The target is a PqqD family protein from the FCB group, or possibly one domain of it.

Target sequence: MKPKSNLRLRKIGRQYMIVNTRQENVDLSDVFTLNETAAGLWQQMIQGTTAPEELADWLCEIYEVDRETALQDVKKQLAQWKAYGLID

Starting antibody Fv, with VH and VL each numbered sequentially: VH: EVQLVQSGAEVKKPGSSVKVSCKASGYNFTKLAISWVRQAPGQGLEWMGVIILILDTTNYAQKFQGRVTITADESTSTAYMELSSLRSEDTAVYYCARKNYPYGRLRDYWGQGTLVTVSS VL: NFMLTQPHSVSESPGKTVTISCTRSSGSITSQPVQWYQQRPGSAPTTVIYENSKRPSGVPDRFSGSIDSSSNSASLTISGLKTEDEADYYCQSYDSSLGVTVFGGGTKLTVL

The two are predicted to dock like this:
Amino acid sequence: MKPKSNLRLRKIGRQYMIVNTRQENVDLSDVFTLNETAAGLWQQMIQGTTAPEELADWLCEIYEVDRETALQDVKKQLAQWKAYGLID
Amino acid sequence: EVQLVQSGAEVKKPGSSVKVSCKASGYNFTKLAISWVRQAPGQGLEWMGVIILILDTTNYAQKFQGRVTITADESTSTAYMELSSLRSEDTAVYYCARKNYPYGRLRDYWGQGTLVTVSS
Amino acid sequence: NFMLTQPHSVSESPGKTVTISCTRSSGSITSQPVQWYQQRPGSAPTTVIYENSKRPSGVPDRFSGSIDSSSNSASLTISGLKTEDEADYYCQSYDSSLGVTVFGGGTKLTVL
Repeated sequence: MKPKSNLRLRKIGRQYMIVNTRQENVDLSDVFTLNETAAGLWQQMIQGTTAPEELADWLCEIYEVDRETALQDVKKQLAQWKAYGLID
Repeated sequence: EVQLVQSGAEVKKPGSSVKVSCKASGYNFTKLAISWVRQAPGQGLEWMGVIILILDTTNYAQKFQGRVTITADESTSTAYMELSSLRSEDTAVYYCARKNYPYGRLRDYWGQGTLVTVSS
Repeated sequence: NFMLTQPHSVSESPGKTVTISCTRSSGSITSQPVQWYQQRPGSAPTTVIYENSKRPSGVPDRFSGSIDSSSNSASLTISGLKTEDEADYYCQSYDSSLGVTVFGGGTKLTVL
């Protein structure tokens, strides 16, 4: 499971957006907005950390959440990204 | 293994700035978040802020907003905390800290602390 | 954001049990996990309890943590007190709305 190679994270103001780098212009209908937590997970996956357990450990390090909650949130986020076709 | 080594003690005058370093050796620096916590003599722990390196994003406690700047240098694996407009109340030991969960159990890592004394 | 309130000091005799409270001022104590830190003079803090009741490796089981929803508080309990337990103790939680860490004011434990 990994992010599609044509997708990159871009920070716009205080928000983060997944954009398709294969298009000449960014189409706003293709933009997927992420909060900071989701953006951190995405960047971890870009750097090769894709196991849900490792992603949950990283959330606990950064955001002071309990591990069971972090793991549930990671699994939900990955399922959403897979459903939207953002990850393989 | 991660080890956090901080710069040495400093004596500063009111109105000046101090910049404390925290070198993180061992693991992949860009995956870290480095927190800064201070403790004035005889007082409690006071969280100042954090840098999340993979996002290059900082969060600061409201009390320090506008006076604190946390940065990092990937090439030297070093985080920095700069506190400006110093006053006598800023005399404290300043710690950098991080944590991880080896084998599902918490381990925290603290620098040795840096005493900053603000006196006229 | 919220505050965490601890007693300023507690004392008890060796071999006895002490409980240190940590009361949250607004919002639920159960909304975020609570950590407990021990700090001996001249040293950096170390975690003795995380996620309300879990112990890091090397922390003896005479240290325990609990949550009381009805009083909106967390507690650190140290049984079989030893003289080396004499330290300052801090509770800590996280304000997820602001992305900041909150420490309690600290409790000085004296072992008489």

All complexes described here are computed models, and the binding outcomes drawn from them are predictions, not measurements.

Following VL G99K, the target is predicted to be bound better than by the starting design. VL Gly99, in CDR-L3, has no side chain and makes no consistent contact, whereas lysine reaches Glu36 on a target helix and forms a salt bridge. Pairing this acidic residue with a positive charge is the likely source of the gain. The mutation is carried forward.

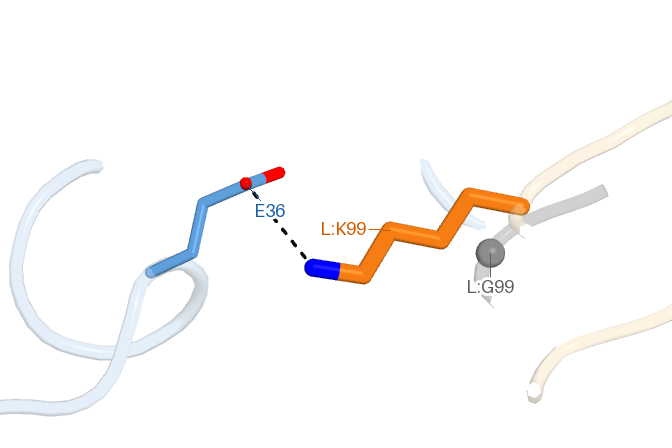
VL G99K beside target Glu36, with the old residue in gray, the new side chain in orange and the target in blue. Throughout, dashed lines are the polar contacts of just the one model drawn; the description keeps to bonds found in a majority of the models.

The VL Q92L variant seemingly has about the same predicted affinity as the best design so far. VL Gln92, in CDR-L3, hydrogen-bonds to Glu64 in a target loop. Leucine has no polar group and only grazes that residue, and the bond from VL Gln35 to the same glutamate also disappears. These neutral hydrogen bonds appear dispensable, perhaps because the glutamate still has a charged partner in VH Lys99. Glutamine is retained.

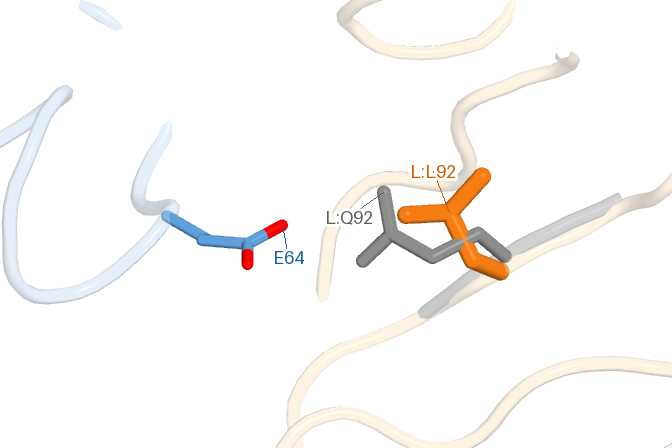
VL Q92L beside target Glu64.

Set against the best design so far, the VH I54F variant is far inferior in modeled binding. VH Ile54, in CDR-H2, rests against the target's helical residues Gln43, Gln44, Gln47 and Trp58. Phenylalanine yields no reliable model of the complex, so its contacts are unknown. A plausible inference is that this site fits a branched aliphatic side chain but cannot accommodate a larger, rigid ring. The mutation is discarded.

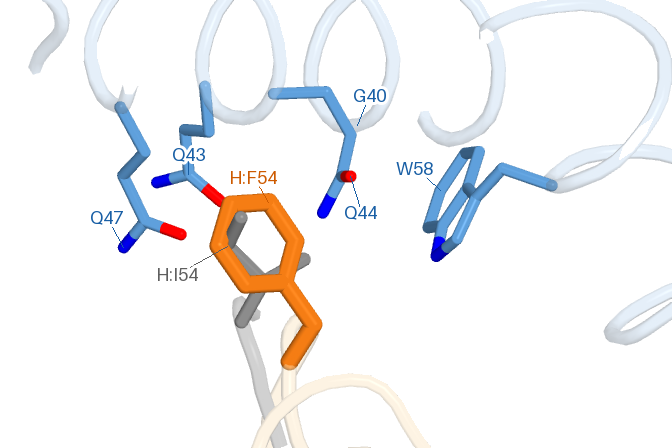
VH I54F among target Gly40, Gln43, Gln44, Gln47 and Trp58.

It seems from the prediction that VH I52Y, placed in the best design so far, is unfavorable to binding. VH Ile52, also in CDR-H2, makes nonpolar contact with target Ile62 and Tyr63. With tyrosine, the binder cannot be positioned with confidence. The ring may crowd these neighbors, or its hydroxyl may be buried without a partner. Isoleucine stays.

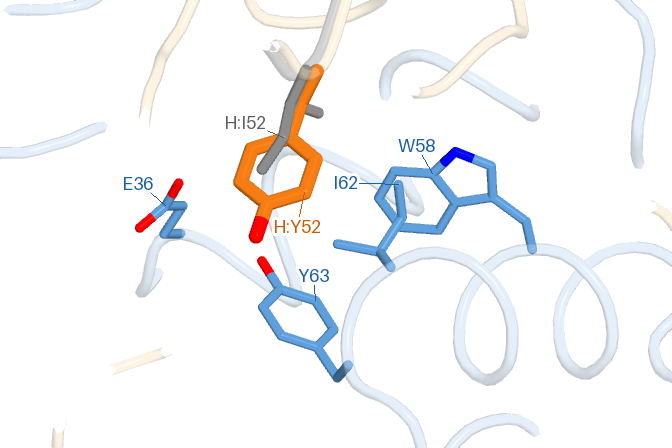
VH I52Y with target Glu36, Trp58, Ile62 and Tyr63.

On this prediction, VH K31I would make binding much weaker. VH Lys31, in CDR-H1, forms a hydrogen bond to target Thr49 and a backbone hydrogen bond with target Trp58. No dependable arrangement emerges for the variant. Isoleucine is shorter and its side chain cannot donate a hydrogen bond, so loss of the link to the threonine may contribute. Lysine is kept.

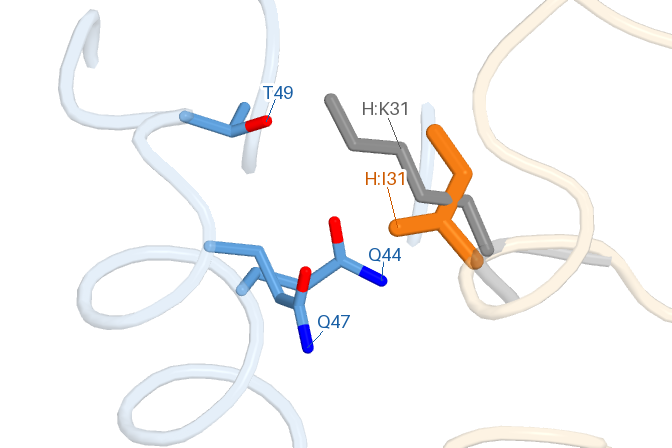
VH K31I with target Gln44, Gln47 and Thr49.

If the binder takes on VH K99H, its engagement with the target is expected to be severely impaired. VH Lys99, in CDR-H3, forms a salt bridge with target Glu64, while the placement of the histidine variant remains uncertain. Histidine has less reach and is mostly uncharged at neutral pH, which probably makes it a poor partner for the carboxylate. The mutation is not adopted.

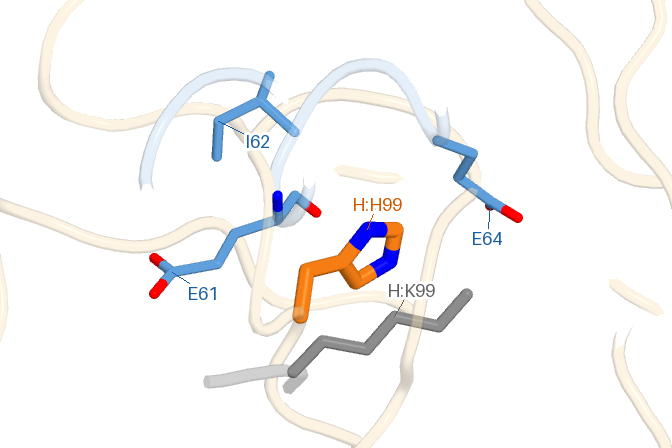
VH K99H, laid onto the earlier design's pose, with target Glu61, Ile62 and Glu64.

Following VL Y94R, the target is predicted to be bound far worse than by the best design so far. The ring of VL Tyr94, in CDR-L3, lies against target Tyr63 and Glu64. Arginine might seem suited to a neighboring glutamate, but it gives no trustworthy complex. The position probably depends on aromatic packing that a flexible, charged side chain cannot reproduce. Tyrosine remains.

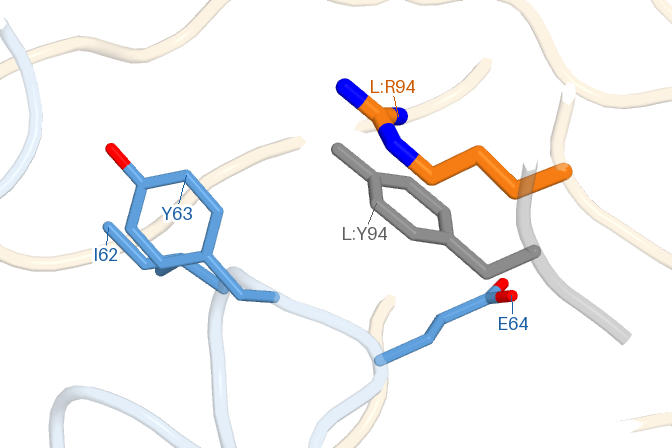
VL Y94R with target Ile62, Tyr63 and Glu64.

The computed affinity of the VH L32Y variant appears higher than that of the best design so far. VH Leu32, in CDR-H1, has no persistent contact with the target, whereas tyrosine packs against target Trp58 and Glu61. Backbone hydrogen bonds also appear between VH Lys31 and target Gln44, and between VH Tyr103 and target Asp57. The larger ring plausibly fills unused space along the helix and helps neighboring loops settle. This mutation joins VL G99K in the design.

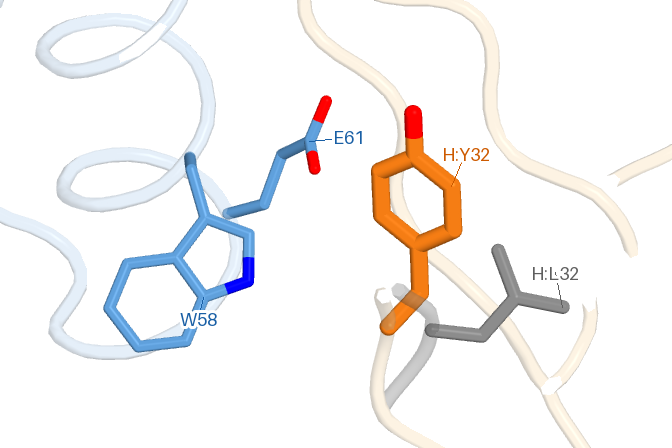
VH L32Y beside target Trp58 and Glu61.

When the VH T30K variant is compared with the best design so far, its predicted binding is essentially indistinguishable. VH Thr30, in CDR-H1, only brushes target Gln47, and lysine does the same. The position seems to lie at the rim of the interface, where extra length and charge find no useful partner. Threonine is retained.

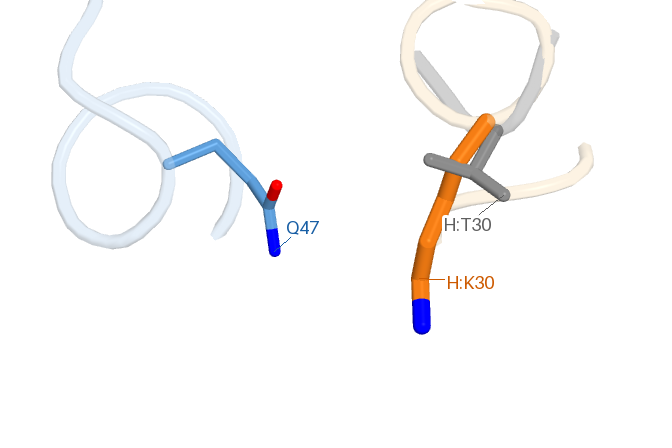
VH T30K beside target Gln47.

Placed in the best design so far, VL Y94F seems inconsequential for predicted binding. Phenylalanine lies against target Tyr63 and Glu64 just as tyrosine does. Together with the arginine result, this suggests that the aromatic ring matters here and the hydroxyl adds little. With no clear gain, the design keeps tyrosine.

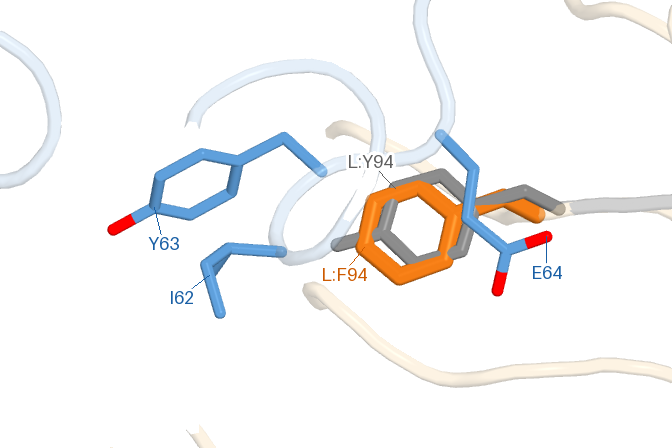
VL Y94F with target Ile62, Tyr63 and Glu64.

As modeled, VL E51R would make binding far weaker. VL Glu51, in CDR-L2, sits against target Asp66, so reversing its charge might appear helpful, yet the variant has no well-defined binding geometry. Arginine may be too bulky, or may be repelled by target Arg67, whose backbone hydrogen-bonds to the glutamate in the starting design. The contacts do not settle the cause, and the mutation is dropped.

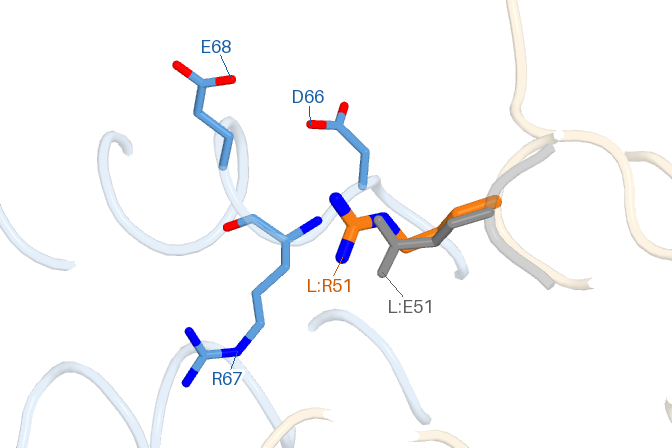
VL E51R, laid onto the earlier design's pose, with target Asp66, Arg67 and Glu68.

If the binder acquires VH P102T, its engagement with the target is predicted to be enhanced. At this CDR-H3 position, both proline and threonine make only marginal contact with target Asp57. Elsewhere, VH Tyr103 gains packing against target Glu54, while VH Thr57 loses its hydrogen bond to target Tyr16. The threonine's own contacts do not explain the gain, although releasing proline's backbone constraint may let the loop fit the helix more closely. The mutation is carried forward.

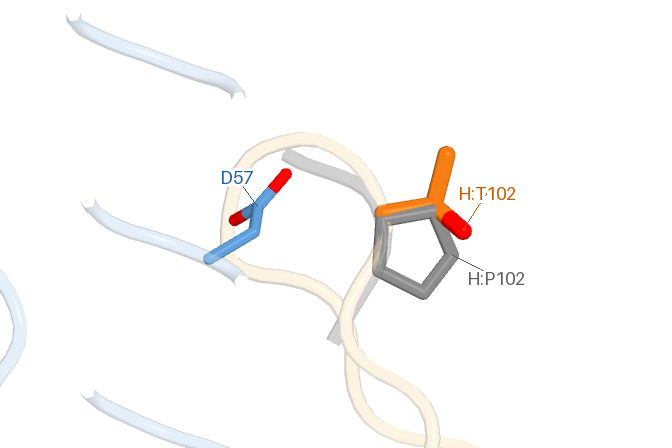
VH P102T beside target Asp57.

Following VH K31I, now made in this updated background, the target is predicted to be bound worse than by the best design so far. Isoleucine keeps the backbone hydrogen bonds with target Gln44 and Trp58, but loses the bond to target Thr49 and shifts its packing from Gln44 to Gln47. VH Ile54 loses its own contact with target Gln47, and VH Tyr101 gains a backbone hydrogen bond with target Glu61. The penalty is smaller than before, but both results suggest a preference for lysine's long, polar side chain, which is kept.

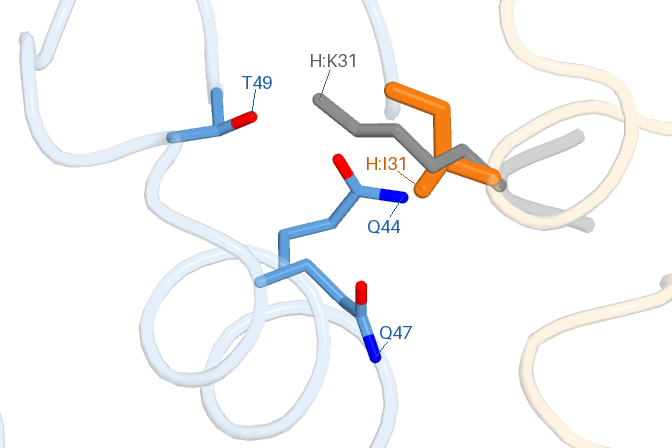
VH K31I shown with target Gln44, Gln47 and Thr49.

The VL K99D variant seemingly has a lower predicted affinity than the best design so far. VL Lys99 both packs against target Glu36 and forms a salt bridge with it. Aspartate instead places a negative charge near that carboxylate. Since lysine outperforms both glycine and aspartate, charge complementarity is the simplest reading of this position. Lysine stays.

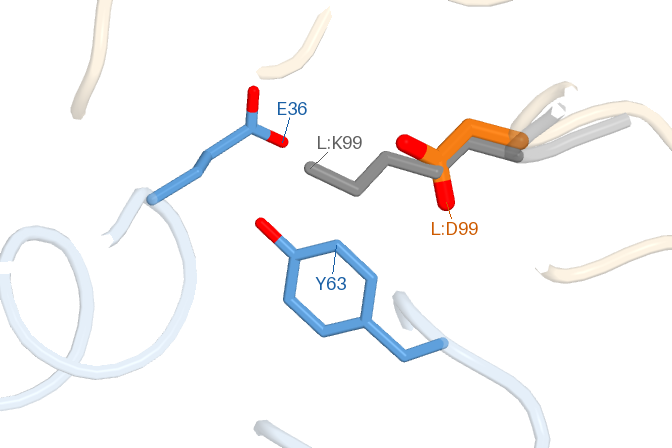
VL K99D with target Glu36 and Tyr63.

Set against the best design so far, the VL Q32H variant is about equal in computed binding. VL Gln32, in CDR-L1, skims target Tyr63, Glu64 and Val65. Histidine forms a hydrogen bond to the backbone of target Glu64, and VH Tyr101 gains a backbone bond with target Glu61. These additions bring no evident benefit, possibly because they merely replace bonds to water. The mutation is left out.

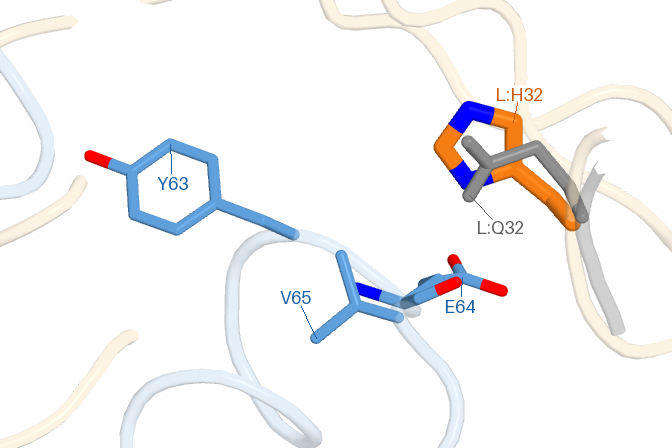
VL Q32H with target Tyr63, Glu64 and Val65.

It seems that VH Y103D, placed in the best design so far, makes little difference to predicted binding. VH Tyr103, in CDR-H3, packs against target Glu53 and Glu54 and shares a backbone hydrogen bond with target Asp57. Aspartate preserves that bond but gives up the packing and brings a like charge near Asp57. Meanwhile, VH Thr57 regains its bond to target Tyr16, and VH Tyr101 forms a backbone bond with target Glu61. These gains may offset the losses, or the side chain may simply matter little. Tyrosine is retained.

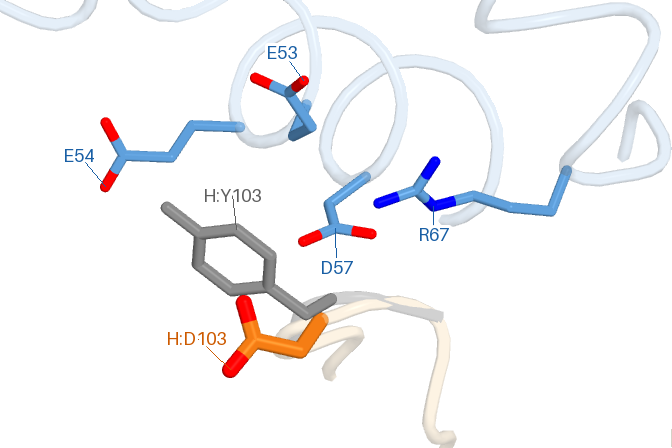
VH Y103D with target Glu53, Glu54, Asp57 and Arg67.

The best design overall is VL G99K + VH L32Y + VH P102T. It is predicted to bind far better than the starting design, and its interface is modeled with confidence.

Final sequence: VH: EVQLVQSGAEVKKPGSSVKVSCKASGYNFTKYAISWVRQAPGQGLEWMGVIILILDTTNYAQKFQGRVTITADESTSTAYMELSSLRSEDTAVYYCARKNYTYGRLRDYWGQGTLVTVSS VL: NFMLTQPHSVSESPGKTVTISCTRSSGSITSQPVQWYQQRPGSAPTTVIYENSKRPSGVPDRFSGSIDSSSNSASLTISGLKTEDEADYYCQSYDSSLKVTVFGGGTKLTVL

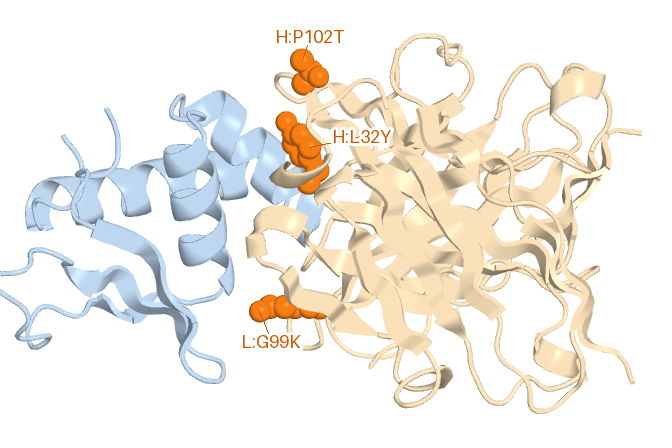
The whole final complex, with the target in pale blue, the binder in pale orange and the side chains that differ from the start as orange spheres.

Taken together, the predictions favor a binder that meets this acidic surface with well-placed positive charges. VL Lys99 pairs with target Glu36 and VH Lys99 with target Glu64, and lysine is preferred to every alternative tried at either position. VH Arg98 forms a similar salt bridge with target Glu61, although its contribution is untested. Positive charge is not favored everywhere: it adds nothing evident at VH position 30, and arginine is strongly disfavored at VL positions 51 and 94 despite acidic neighbors on the target.

Around these salt bridges, the predictions favor closely matched shapes. Aromatic rings suit VH position 32, where tyrosine meets target Trp58 and Glu61, and VL position 94, where tyrosine or phenylalanine meets target Tyr63 and Glu64. At VH positions 52 and 54, isoleucine is preferred to the larger rings tried. The models also favor lysine at VH position 31, within reach of target Thr49, glutamate at VL position 51, and threonine over proline at VH position 102. VH position 103 and VL positions 32 and 92 tolerate the substitutions examined, so a hydrogen bond or packing contact gained or lost is not by itself a dependable guide. What the predictions advise against is aromatic bulk in place of the CDR-H2 isoleucines, replacement of the interfacial lysines, loss of the ring at VL position 94, and a negative charge facing target Glu36.